Substitutions in an antibody against a Sphaerosporella brunnea SH3 domain-containing protein

The target was an SH3 domain-containing protein from Sphaerosporella brunnea. Its site spanned a helical region and neighboring strands and loops. All structures and binding effects were computed, and only experiments could confirm them.

Target sequence: MTDLAINTNSLFKASLQRLLAELEFLHANGLVTDEAHATIQQGLARSREKLQIVKFVVTCAFAHTKKGEAELEVAKGQVLEVLDDHNKHWFMGRVRGGDGKVGWAPKNKFRTGE

Starting antibody Fv: VH: QVQLQHSGGGLEQPGGSLRISCAASGFTVEYYAMSWVRQAPGKGLQWVSTISSYEGSTHYADSVRGRFTVSRDTSKNMVYLQMNSLRVEDTALYYCVKRSAGLAFWGQGTLVTVSS VL: DIQMTQSPATLSVSPGETVTLSCRASQSIGSILAWYRHKAGQAPMILVSGASTRASGAPARFSGSGYGTEFTLTITSLQSEDFAVYYCLQTLQYPFTFGQGTKVEVK

A model of the two together, with the target as the first chain:
């Protein structure tokens, strides 16, 4: 990832945090109804998820059938957005265009430069 | 429909540690500030800590700062209070509270007793 | 820190009476004041938020007023469940602070 791409994600994340702080303040002081607050939070849920830093993307070369709720089901050709790669054998990420679930997928199922 | 279910209270010695928990149902805990409030025997209500709906924003009463840590697990819809370096004066009934306008929705509380 | 002072400390009254409880803030908190009823063995119940907005589920006999540093809670026609301790709370700034409480007891 380039330094510009990292800075852009940081700017968007900071902007979302400020928005959430202002929403919390207005709601806590009765200036946003409980219903409106819930609706706004639901509308922001996708942005919260997307602004988890995506380090890089990898393409599934061999399907992976999940063996527990912490794992992702990944089909050949699907793209994984990698959020964490510190584990030696597993990516933590989410399937691009999927249901947004974050989970573990085995690194050996993907085409990587490693 | 909003419910806050407490767990994890009990007896501990001074200097010890204890984690108390609050399970939320009827709302998404990630969307709200969540507070801990306590009442020591024979005393009034005291605010302890708040975790805001946004990352990295936690607040503590002076009497617990550095010893207590508020946190949450959004996948389990849970709020936690980790209490370290416990003192006798931390003995209290601890309430988990969902913030709305004011501290609007309260759990039934869990008792923490710190004695030798 | 903002100190909240309630008066009186104890109020002895008969069922059906109308009472007024007071709360003073050591500095202006605007309208960022809530009132709670706390019956022994139960969780506190919010009665009023924003100094004067009756909370959802709070009985209509409760009303709040005030702005700045002086606030009141009025309870018309006291019921048996109203014999309890009442707290005011400011949430304008950290640390959030309660008043010391007013105990309303039967005469």
């Amino acid at each position: 990832m380039t330094d510009l791409a990292i800075n852009t994600n940081s700017l968007f994340k900071a902007s979302l945090q400020r928005l959430l702080a202002e929403l919390e303040f207005l709601h806590a002081n009765g200036l946003v109804t409980d219903e409106a607050h819930a609706t706004i939070q639901q509308g922001l849920a996708r942005s919260r998820e997307k602004l988890q830093i995506v380090k890089f993307v990898v393409t599934c070369a061999f399907a992976h059938t999940k063996k527990g709720e912490a794992e992702l089901e990944v089909a050949k050709g699907q793209v994984l957005e990698v959020l964490d790669d510190h584990n030696k054998h597993w990516f933590m990420g989410r399937v691009r265009g999927g249901d947004g679930k974050v989970g573990w997928a085995p690194k050996n199922k993907f085409r990587t430069g490693e | 429909q909003v419910q806050l279910q407490h767990s994890g209270g009990g007896l501990e010695q001074p200097g010890g540690s204890l984690r108390i928990s609050c399970a939320a149902s009827g709302f998404t805990v990630e969307y709200y500030a969540m507070s801990w409030v306590r009442q020591a025997p024979g005393k009034g209500l005291q605010w302890v800590s708040t975790i805001s709906s946004y990352e990295g924003s936690t607040h503590y009463a002076d009497s617990v700062r550095g010893r207590f840590t508020v946190s949450r697990d959004t996948s389990k819809n849970m709020v936690y209070l980790q209490m370290n370096s416990l003192r006798v004066e931390d003995t209290a009934l601890y309430y988990c509270v969902k913030r709305s306008a004011g501290l609007a929705f309260w759990g039934q509380g869990t008792l923490v007793t710190v004695s030798s | 820190d903002i100190q909240m002072t309630q008066s009186p400390a104890t109020l002895s009254v008969s069922p059906g009476e109308t009472v007024t409880l007071s709360c003073r803030a050591s500095q202006s908190i605007g309208s960022i004041l809530a009132w709670y009823r706390h019956k022994a063995g139960q969780a506190p119940m919010i009665l009023v938020s924003g100094a004067s907005t009756r909370a959802s589920g709070a009985p209509a006999r409760f009303s709040g007023s005030g702005y700045g540093t002086e606030f009141t809670l009025t309870i018309t026609s006291l019921q048996s469940e109203d014999f309890a301790v009442y707290y005011c709370l400011q949430t304008l700034q950290y640390p959030f602070t309660f008043g010391q409480g007013t105990k309303v007891e039967v005469k």

H: and L: mark heavy- and light-chain residues, numbered sequentially along each chain, and unprefixed residues are the target's. Each mutant was built from and compared with the reference, the best design so far. This was initially the starting antibody, which had no reliable modelled pose.

The first change was H:Ala33Asn + H:Ala101Val, and the predicted hold on the target was looser. Both side chains grew, in CDR-H1 and CDR-H3 respectively, but neither design docked convincingly, so contacts offered no explanation.

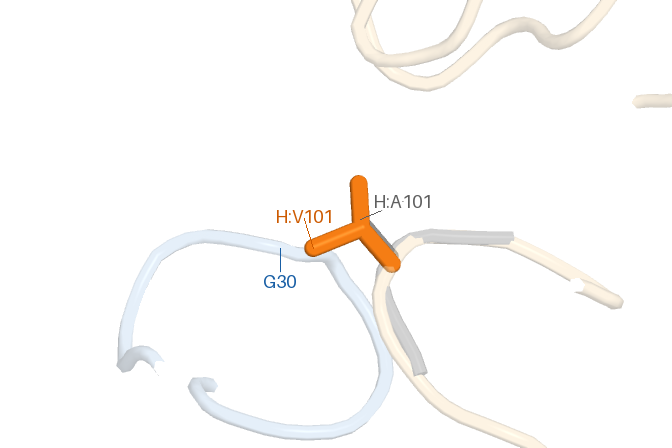
H:Ala101Val near Gly30, with the reference overlaid on the mutant pose, the old side chain gray, the new orange and target residues blue. Only one of the repeated predictions is pictured each time, with dashes for its possible hydrogen bonds; the text follows the consensus of the predictions, so the two can differ.

Under H:Tyr31Ser + H:Ser52Arg + H:Tyr54Pro, predicted binding was worse. CDR-H1 and CDR-H2 each lost an aromatic ring, and the latter gained a positive charge. The pose remained uncertain, leaving the cause unknown.

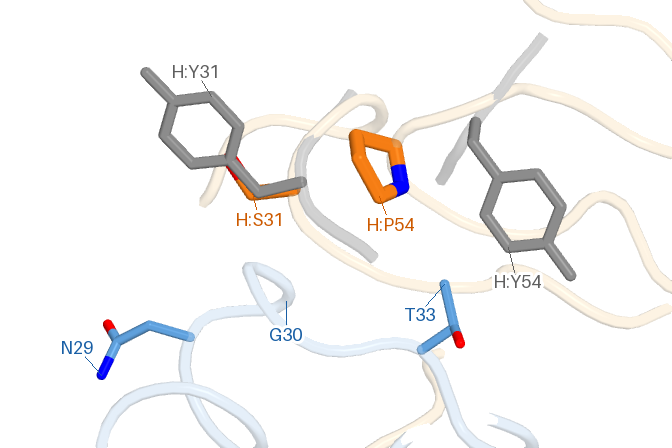
H:Tyr31Ser and H:Tyr54Pro near Asn29, Gly30 and Thr33, overlaid on the mutant pose.

With H:Glu30Asp + H:Tyr31Arg, predicted binding went down. CDR-H1 received a shorter acid and a cation in place of a ring, again without a dependable pose to interpret.

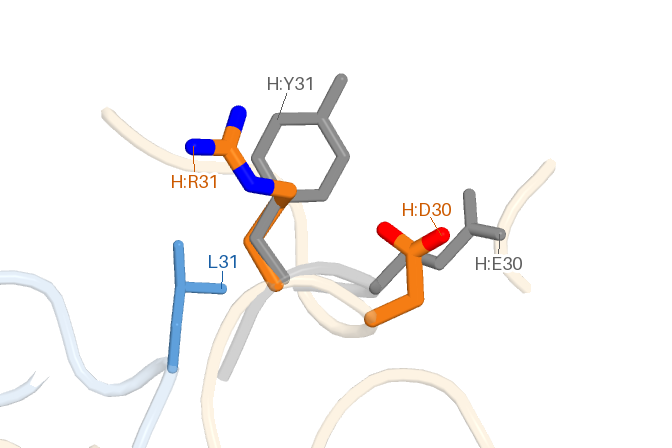
H:Glu30Asp and H:Tyr31Arg near Leu31, overlaid on the mutant pose.

H:Tyr32Phe + H:Gly56Glu + H:Ser100Thr was a predicted gain for binding, and a credible pose emerged. H:Phe32 lay against His27, Asp34 and Ala38, and H:Thr100 against His27 and Asp34. In CDR-H2, H:Glu56 touched Lys55 and Phe56 and formed a backbone hydrogen bond with Lys55. Removing a hydroxyl and adding a methyl may have improved packing on the helices, though no substitution was isolated. This mutant became the reference.

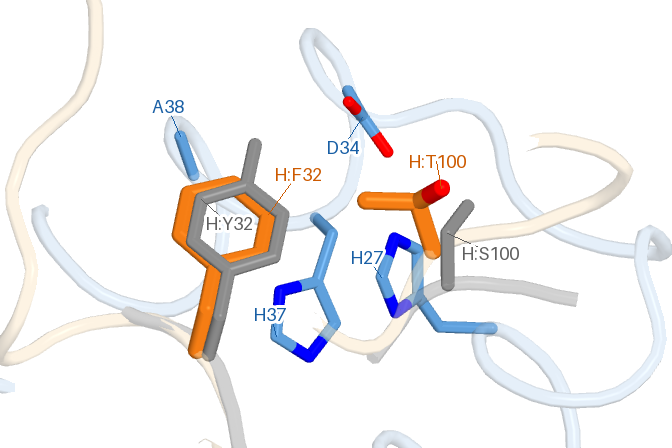
H:Tyr32Phe and H:Ser100Thr beside His27, Asp34, His37 and Ala38, overlaid on the mutant pose.

H:Phe32Tyr + H:Tyr54Phe strongly disfavored binding in the model, and the pose became unreliable. H:Phe32 had occupied the His27 patch, while H:Tyr54 had covered Leu20, Ala21 and Glu24. Either the added hydroxyl or the removed one could have been responsible.

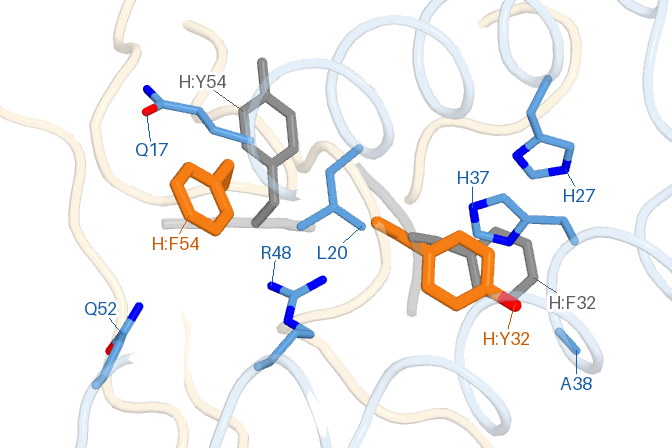
H:Phe32Tyr and H:Tyr54Phe with Gln17, Leu20, His27, Ala38 and Arg48.

The next change was H:Glu30Leu + H:Ala33Val + H:Ser53Arg, and the predicted hold was much looser, with no trustworthy pose. H:Glu30 had formed a salt bridge with Lys55 and a hydrogen bond to His86, which a leucine side chain cannot supply. Larger residues might also have crowded Glu24, which H:Ala33 had grazed and H:Ser53 had hydrogen-bonded.

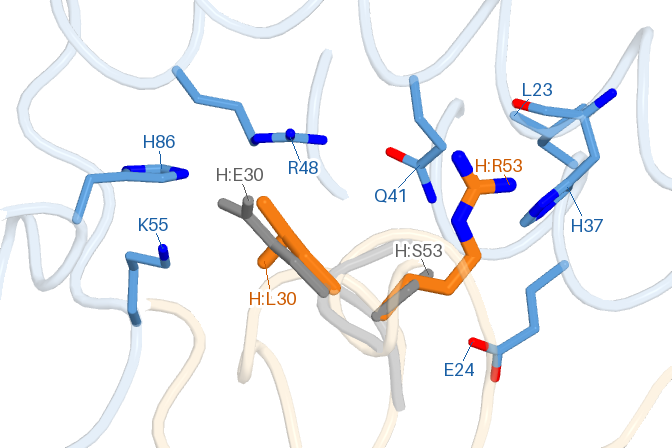
H:Glu30Leu and H:Ser53Arg with Glu24, Gln41, Lys55 and His86, overlaid on the reference pose.

Under H:Ser52Pro + H:Arg99Val, predicted binding was much better. H:Pro52 only brushed Glu24, to which serine had hydrogen-bonded, and H:Val99 rested on Ala28 as arginine had. These and small shifts elsewhere did not explain the gain. Proline may have stiffened CDR-H2, or compact valine may have better suited the nonpolar Ala28. The pair was carried into the reference.

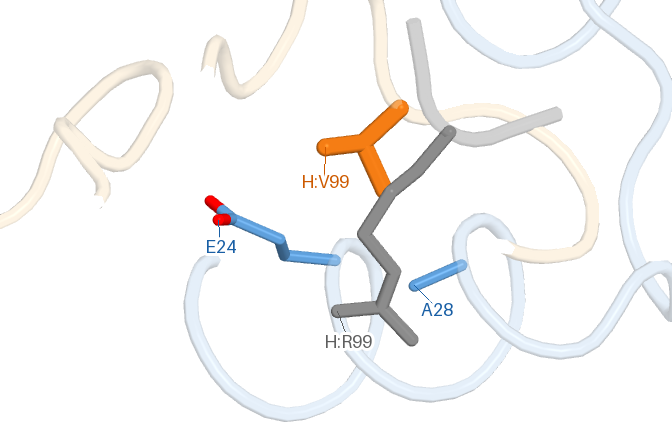
H:Arg99Val beside Glu24 and Ala28.

With H:Tyr54Lys + H:Lys98Thr, predicted binding fell sharply and docking became uncertain. H:Tyr54 had packed against Leu20, Arg48 and Lys55, a setting likely to repel lysine. Threonine could not reproduce the salt bridge from H:Lys98 to Asp34.

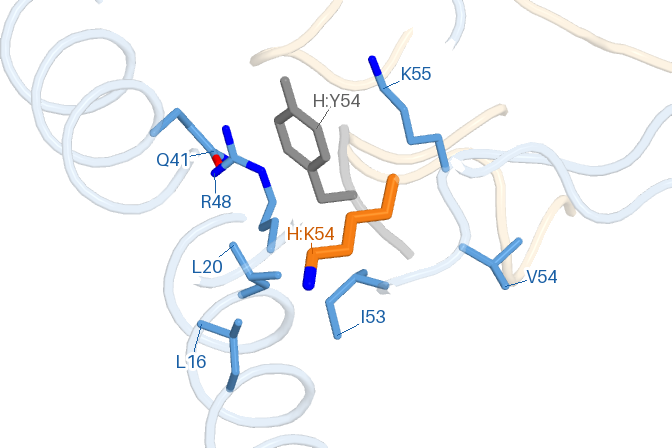
H:Tyr54Lys with Leu20, Arg48 and Lys55, overlaid on the reference pose.

H:Tyr31Ala + H:Ala101Val was a large predicted loss for binding and left no credible pose. Alanine lacked the ring with which H:Tyr31 had covered Ala38, Gln41 and Gln42. Branched valine may also have disturbed the backbone hydrogen bonds from H:Ala101 to His27 and Ala28.

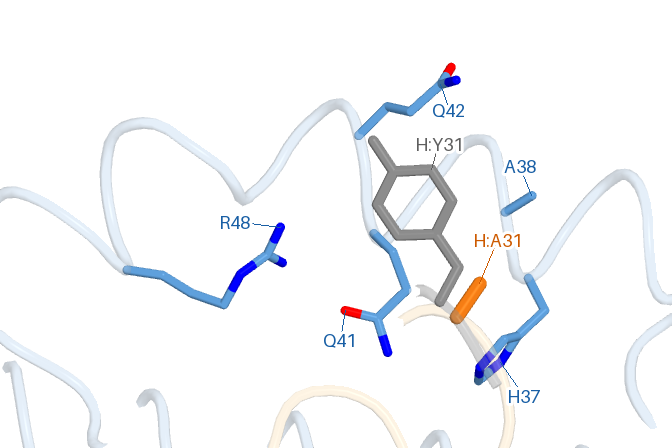
H:Tyr31Ala with His37, Ala38, Gln41 and Gln42, overlaid on the reference pose.

H:Phe32Lys + H:Val99Ser strongly disfavored predicted binding, and the mutant could not be placed reliably. Polar groups replaced the ring against His27, Asp34 and His37 and the valine against Ala28, probably sacrificing nonpolar packing.

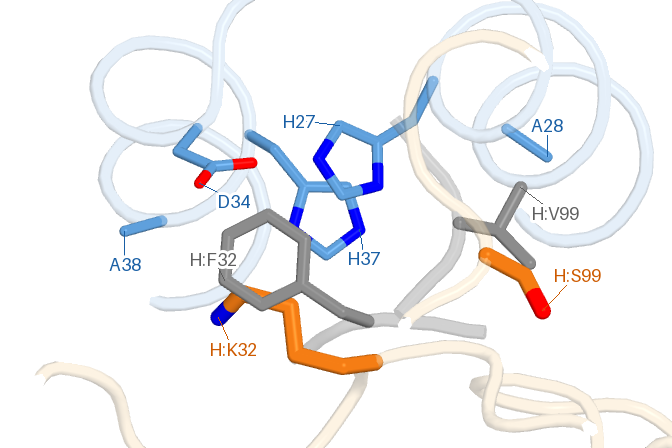
H:Phe32Lys and H:Val99Ser with His27, Ala28, Asp34 and His37.

Another change was H:Tyr54Phe + L:Ile32Tyr, and the predicted hold was neither clearly tighter nor looser. H:Phe54 kept Leu20 and Arg48 but lost Lys55, while L:Tyr32, in CDR-L1, met Phe25 and Asn29 as isoleucine had. New hydrogen bonds linked H:Glu56 to Gln17 and L:Thr91 to Asn29. The H:Tyr54 hydroxyl seemed dispensable here, which cast suspicion on H:Phe32Tyr in the earlier pair. The reference was kept.

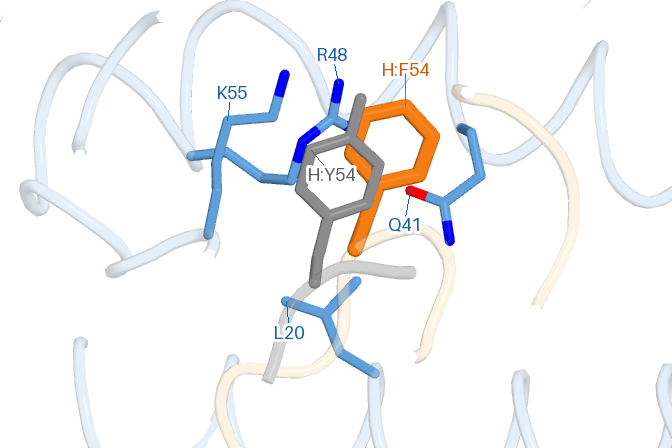
H:Tyr54Phe with Leu20, Gln41, Arg48 and Lys55.

Under H:Phe32Gln + H:Ile51Trp, predicted binding was worse. H:Gln32 barely reached His27, and H:Trp51 skimmed Lys55 instead of packing on Phe56 as isoleucine had. H:Tyr31 also shifted from His37, Ala38 and Gln42 toward Arg48 and Lys55, suggesting a disturbed fit across CDR-H1.

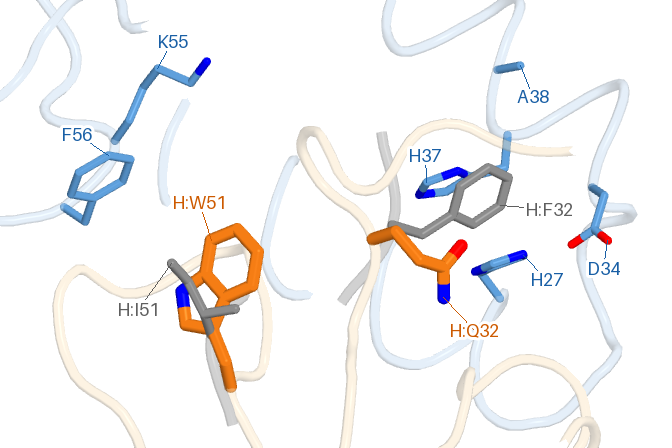
H:Phe32Gln and H:Ile51Trp with His27, Asp34, Lys55 and Phe56.

With H:Tyr54Phe + H:Glu56Arg, predicted binding went down. H:Phe54 left Leu20 and Lys55, lying against Gln41 and Arg48. H:Glu56 had touched Val54 and formed a salt bridge with Arg96, despite the nearby Glu81, whereas arginine made only glancing contacts. Since H:Tyr54Phe had been tolerated in another pairing, charge reversal was the likelier cause.

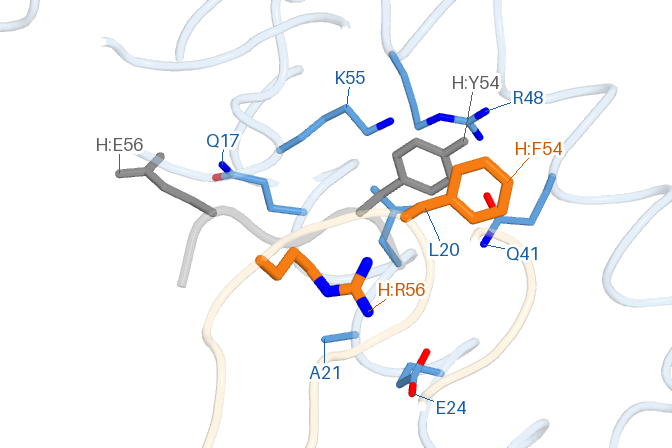
H:Tyr54Phe and H:Glu56Arg with Gln17, Leu20, Gln41, Arg48 and Lys55.

H:Pro52Thr + H:Ala101His was a large predicted loss for binding, although H:Thr52 packed more fully on Glu24. H:His101 touched Gly30 and hydrogen-bonded to the Val32 backbone, but alanine's backbone bonds to His27 and Ala28 vanished. The new contacts apparently could not offset the loss of those bonds or of proline's rigidity.

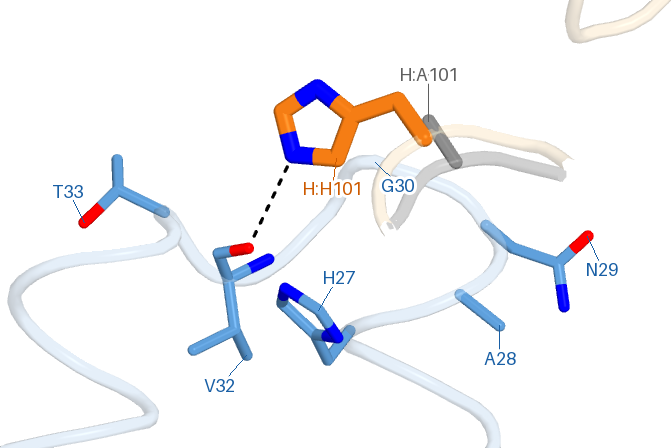
H:Ala101His with His27, Ala28, Gly30 and Val32.

H:Glu30Lys + H:Ala33Gly + H:Glu56Asp strongly disfavored binding in the model, giving no dependable pose. Lysine put a positive charge where H:Glu30 had paired with Lys55. Aspartate may have been too short to reach Arg96, and glycine may have loosened CDR-H1 near Glu24.

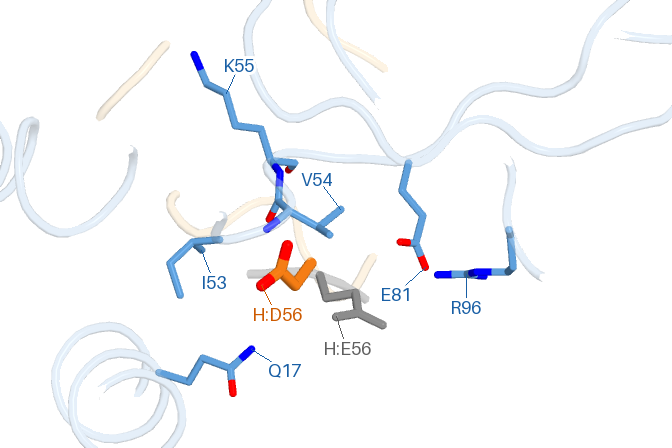
H:Glu56Asp with Val54, Lys55, Glu81 and Arg96, overlaid on the reference pose.

A further change was H:Phe32Asp + H:Ser53Ile + H:Glu56Met, and the predicted hold was much looser, with docking unresolved. Aspartate replaced a ring beside the like-charged Asp34, isoleucine lacked serine's hydroxyl for bonding to Glu24 and Gln41, and methionine had no charge to pair with Arg96. Any of these could have contributed.

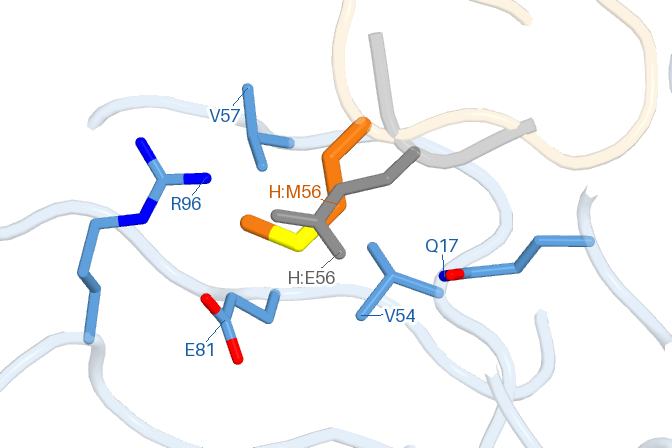
H:Glu56Met with Gln17, Val54, Glu81 and Arg96.

Under H:Ile51Val + H:Pro52Arg, predicted binding was much worse and the pose doubtful. Valine shortened the side chain that met Phe56. Arginine might have paired with Glu24, but its bulk or the removal of proline may have unsettled CDR-H2.

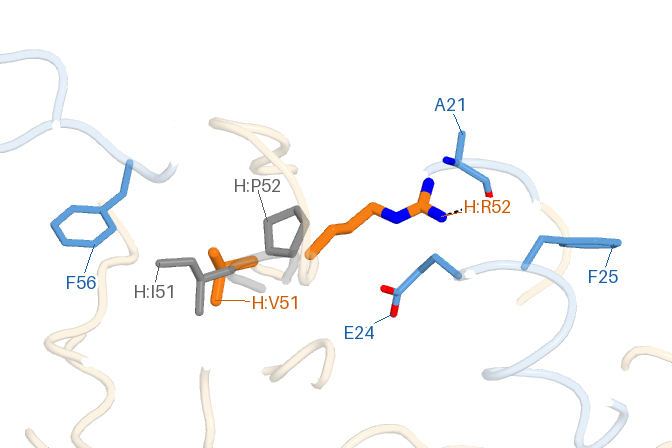
H:Ile51Val and H:Pro52Arg with Ala21, Glu24, Phe25 and Phe56.

With H:Ser53Pro + H:Glu55Leu, predicted binding went up. H:Pro53 packed on Glu24 and Gln41 in place of serine's hydrogen bonds, which were evidently not essential. Where glutamate had scarcely met Val54 and Lys55, H:Leu55 formed backbone hydrogen bonds with both and packed against Val54 and Val57. H:Pro52 settled onto Glu24, and H:Tyr54 gained contact with Ile53 and a hydrogen bond to the Gln17 backbone. A stiffer, more hydrophobic loop plausibly fitted better between helix and strand. This mutant became the reference.

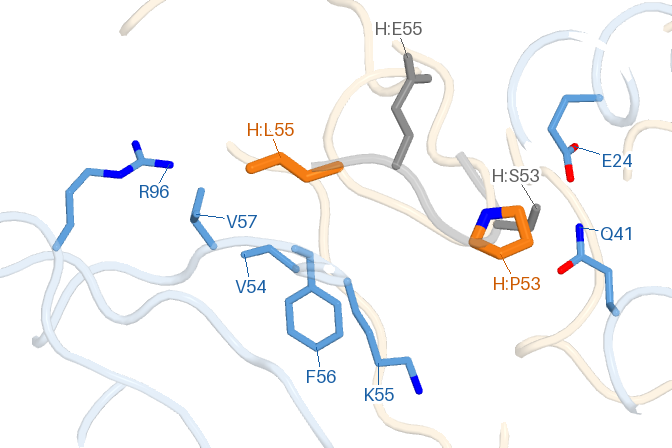
H:Ser53Pro and H:Glu55Leu with Glu24, Gln41, Val54, Lys55 and Val57.

That design was the best overall, with a confidently modelled interface and much better predicted binding than the start. It carried H:Tyr32Phe + H:Ser52Pro + H:Ser53Pro + H:Glu55Leu + H:Gly56Glu + H:Arg99Val + H:Ser100Thr.

Final antibody Fv: VH: QVQLQHSGGGLEQPGGSLRISCAASGFTVEYFAMSWVRQAPGKGLQWVSTIPPYLESTHYADSVRGRFTVSRDTSKNMVYLQMNSLRVEDTALYYCVKVTAGLAFWGQGTLVTVSS VL: DIQMTQSPATLSVSPGETVTLSCRASQSIGSILAWYRHKAGQAPMILVSGASTRASGAPARFSGSGYGTEFTLTITSLQSEDFAVYYCLQTLQYPFTFGQGTKVEVK

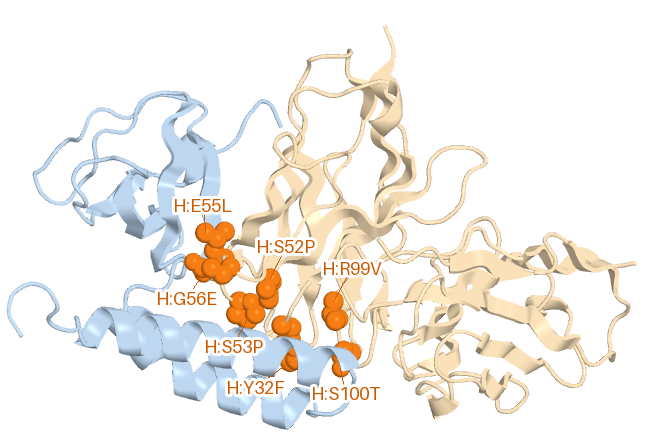
The whole final complex, with the target pale blue, the binder pale orange and side chains differing from the start as orange spheres.

Substitutions were always tested in groups, so preferences at single positions remained inferences. On the helices, the predictions favored aromatic rings: H:Tyr31 over Ala38 and Gln41, H:Phe32 by His27, and H:Tyr54 by Leu20. Compact residues suited the stretch from Glu24 to Asp34, namely H:Pro52, H:Pro53, H:Val99, H:Thr100 and H:Ala101. Hydrophobic H:Ile51 and H:Leu55 suited the strand around Phe56 and Val57.

Among charged residues, the predictions favored H:Glu30 opposite Lys55, H:Lys98 opposite Asp34, and H:Glu56, whose final partner was Gln17 rather than Arg96. Untested framework contacts included H:Asp73 with Lys107, while L:Ile32 met Phe25 and Asn29. The models argued against replacing the aromatic rings with small or polar groups, reversing the glutamates' charges, or placing bulky side chains at H:52, H:53 and H:101.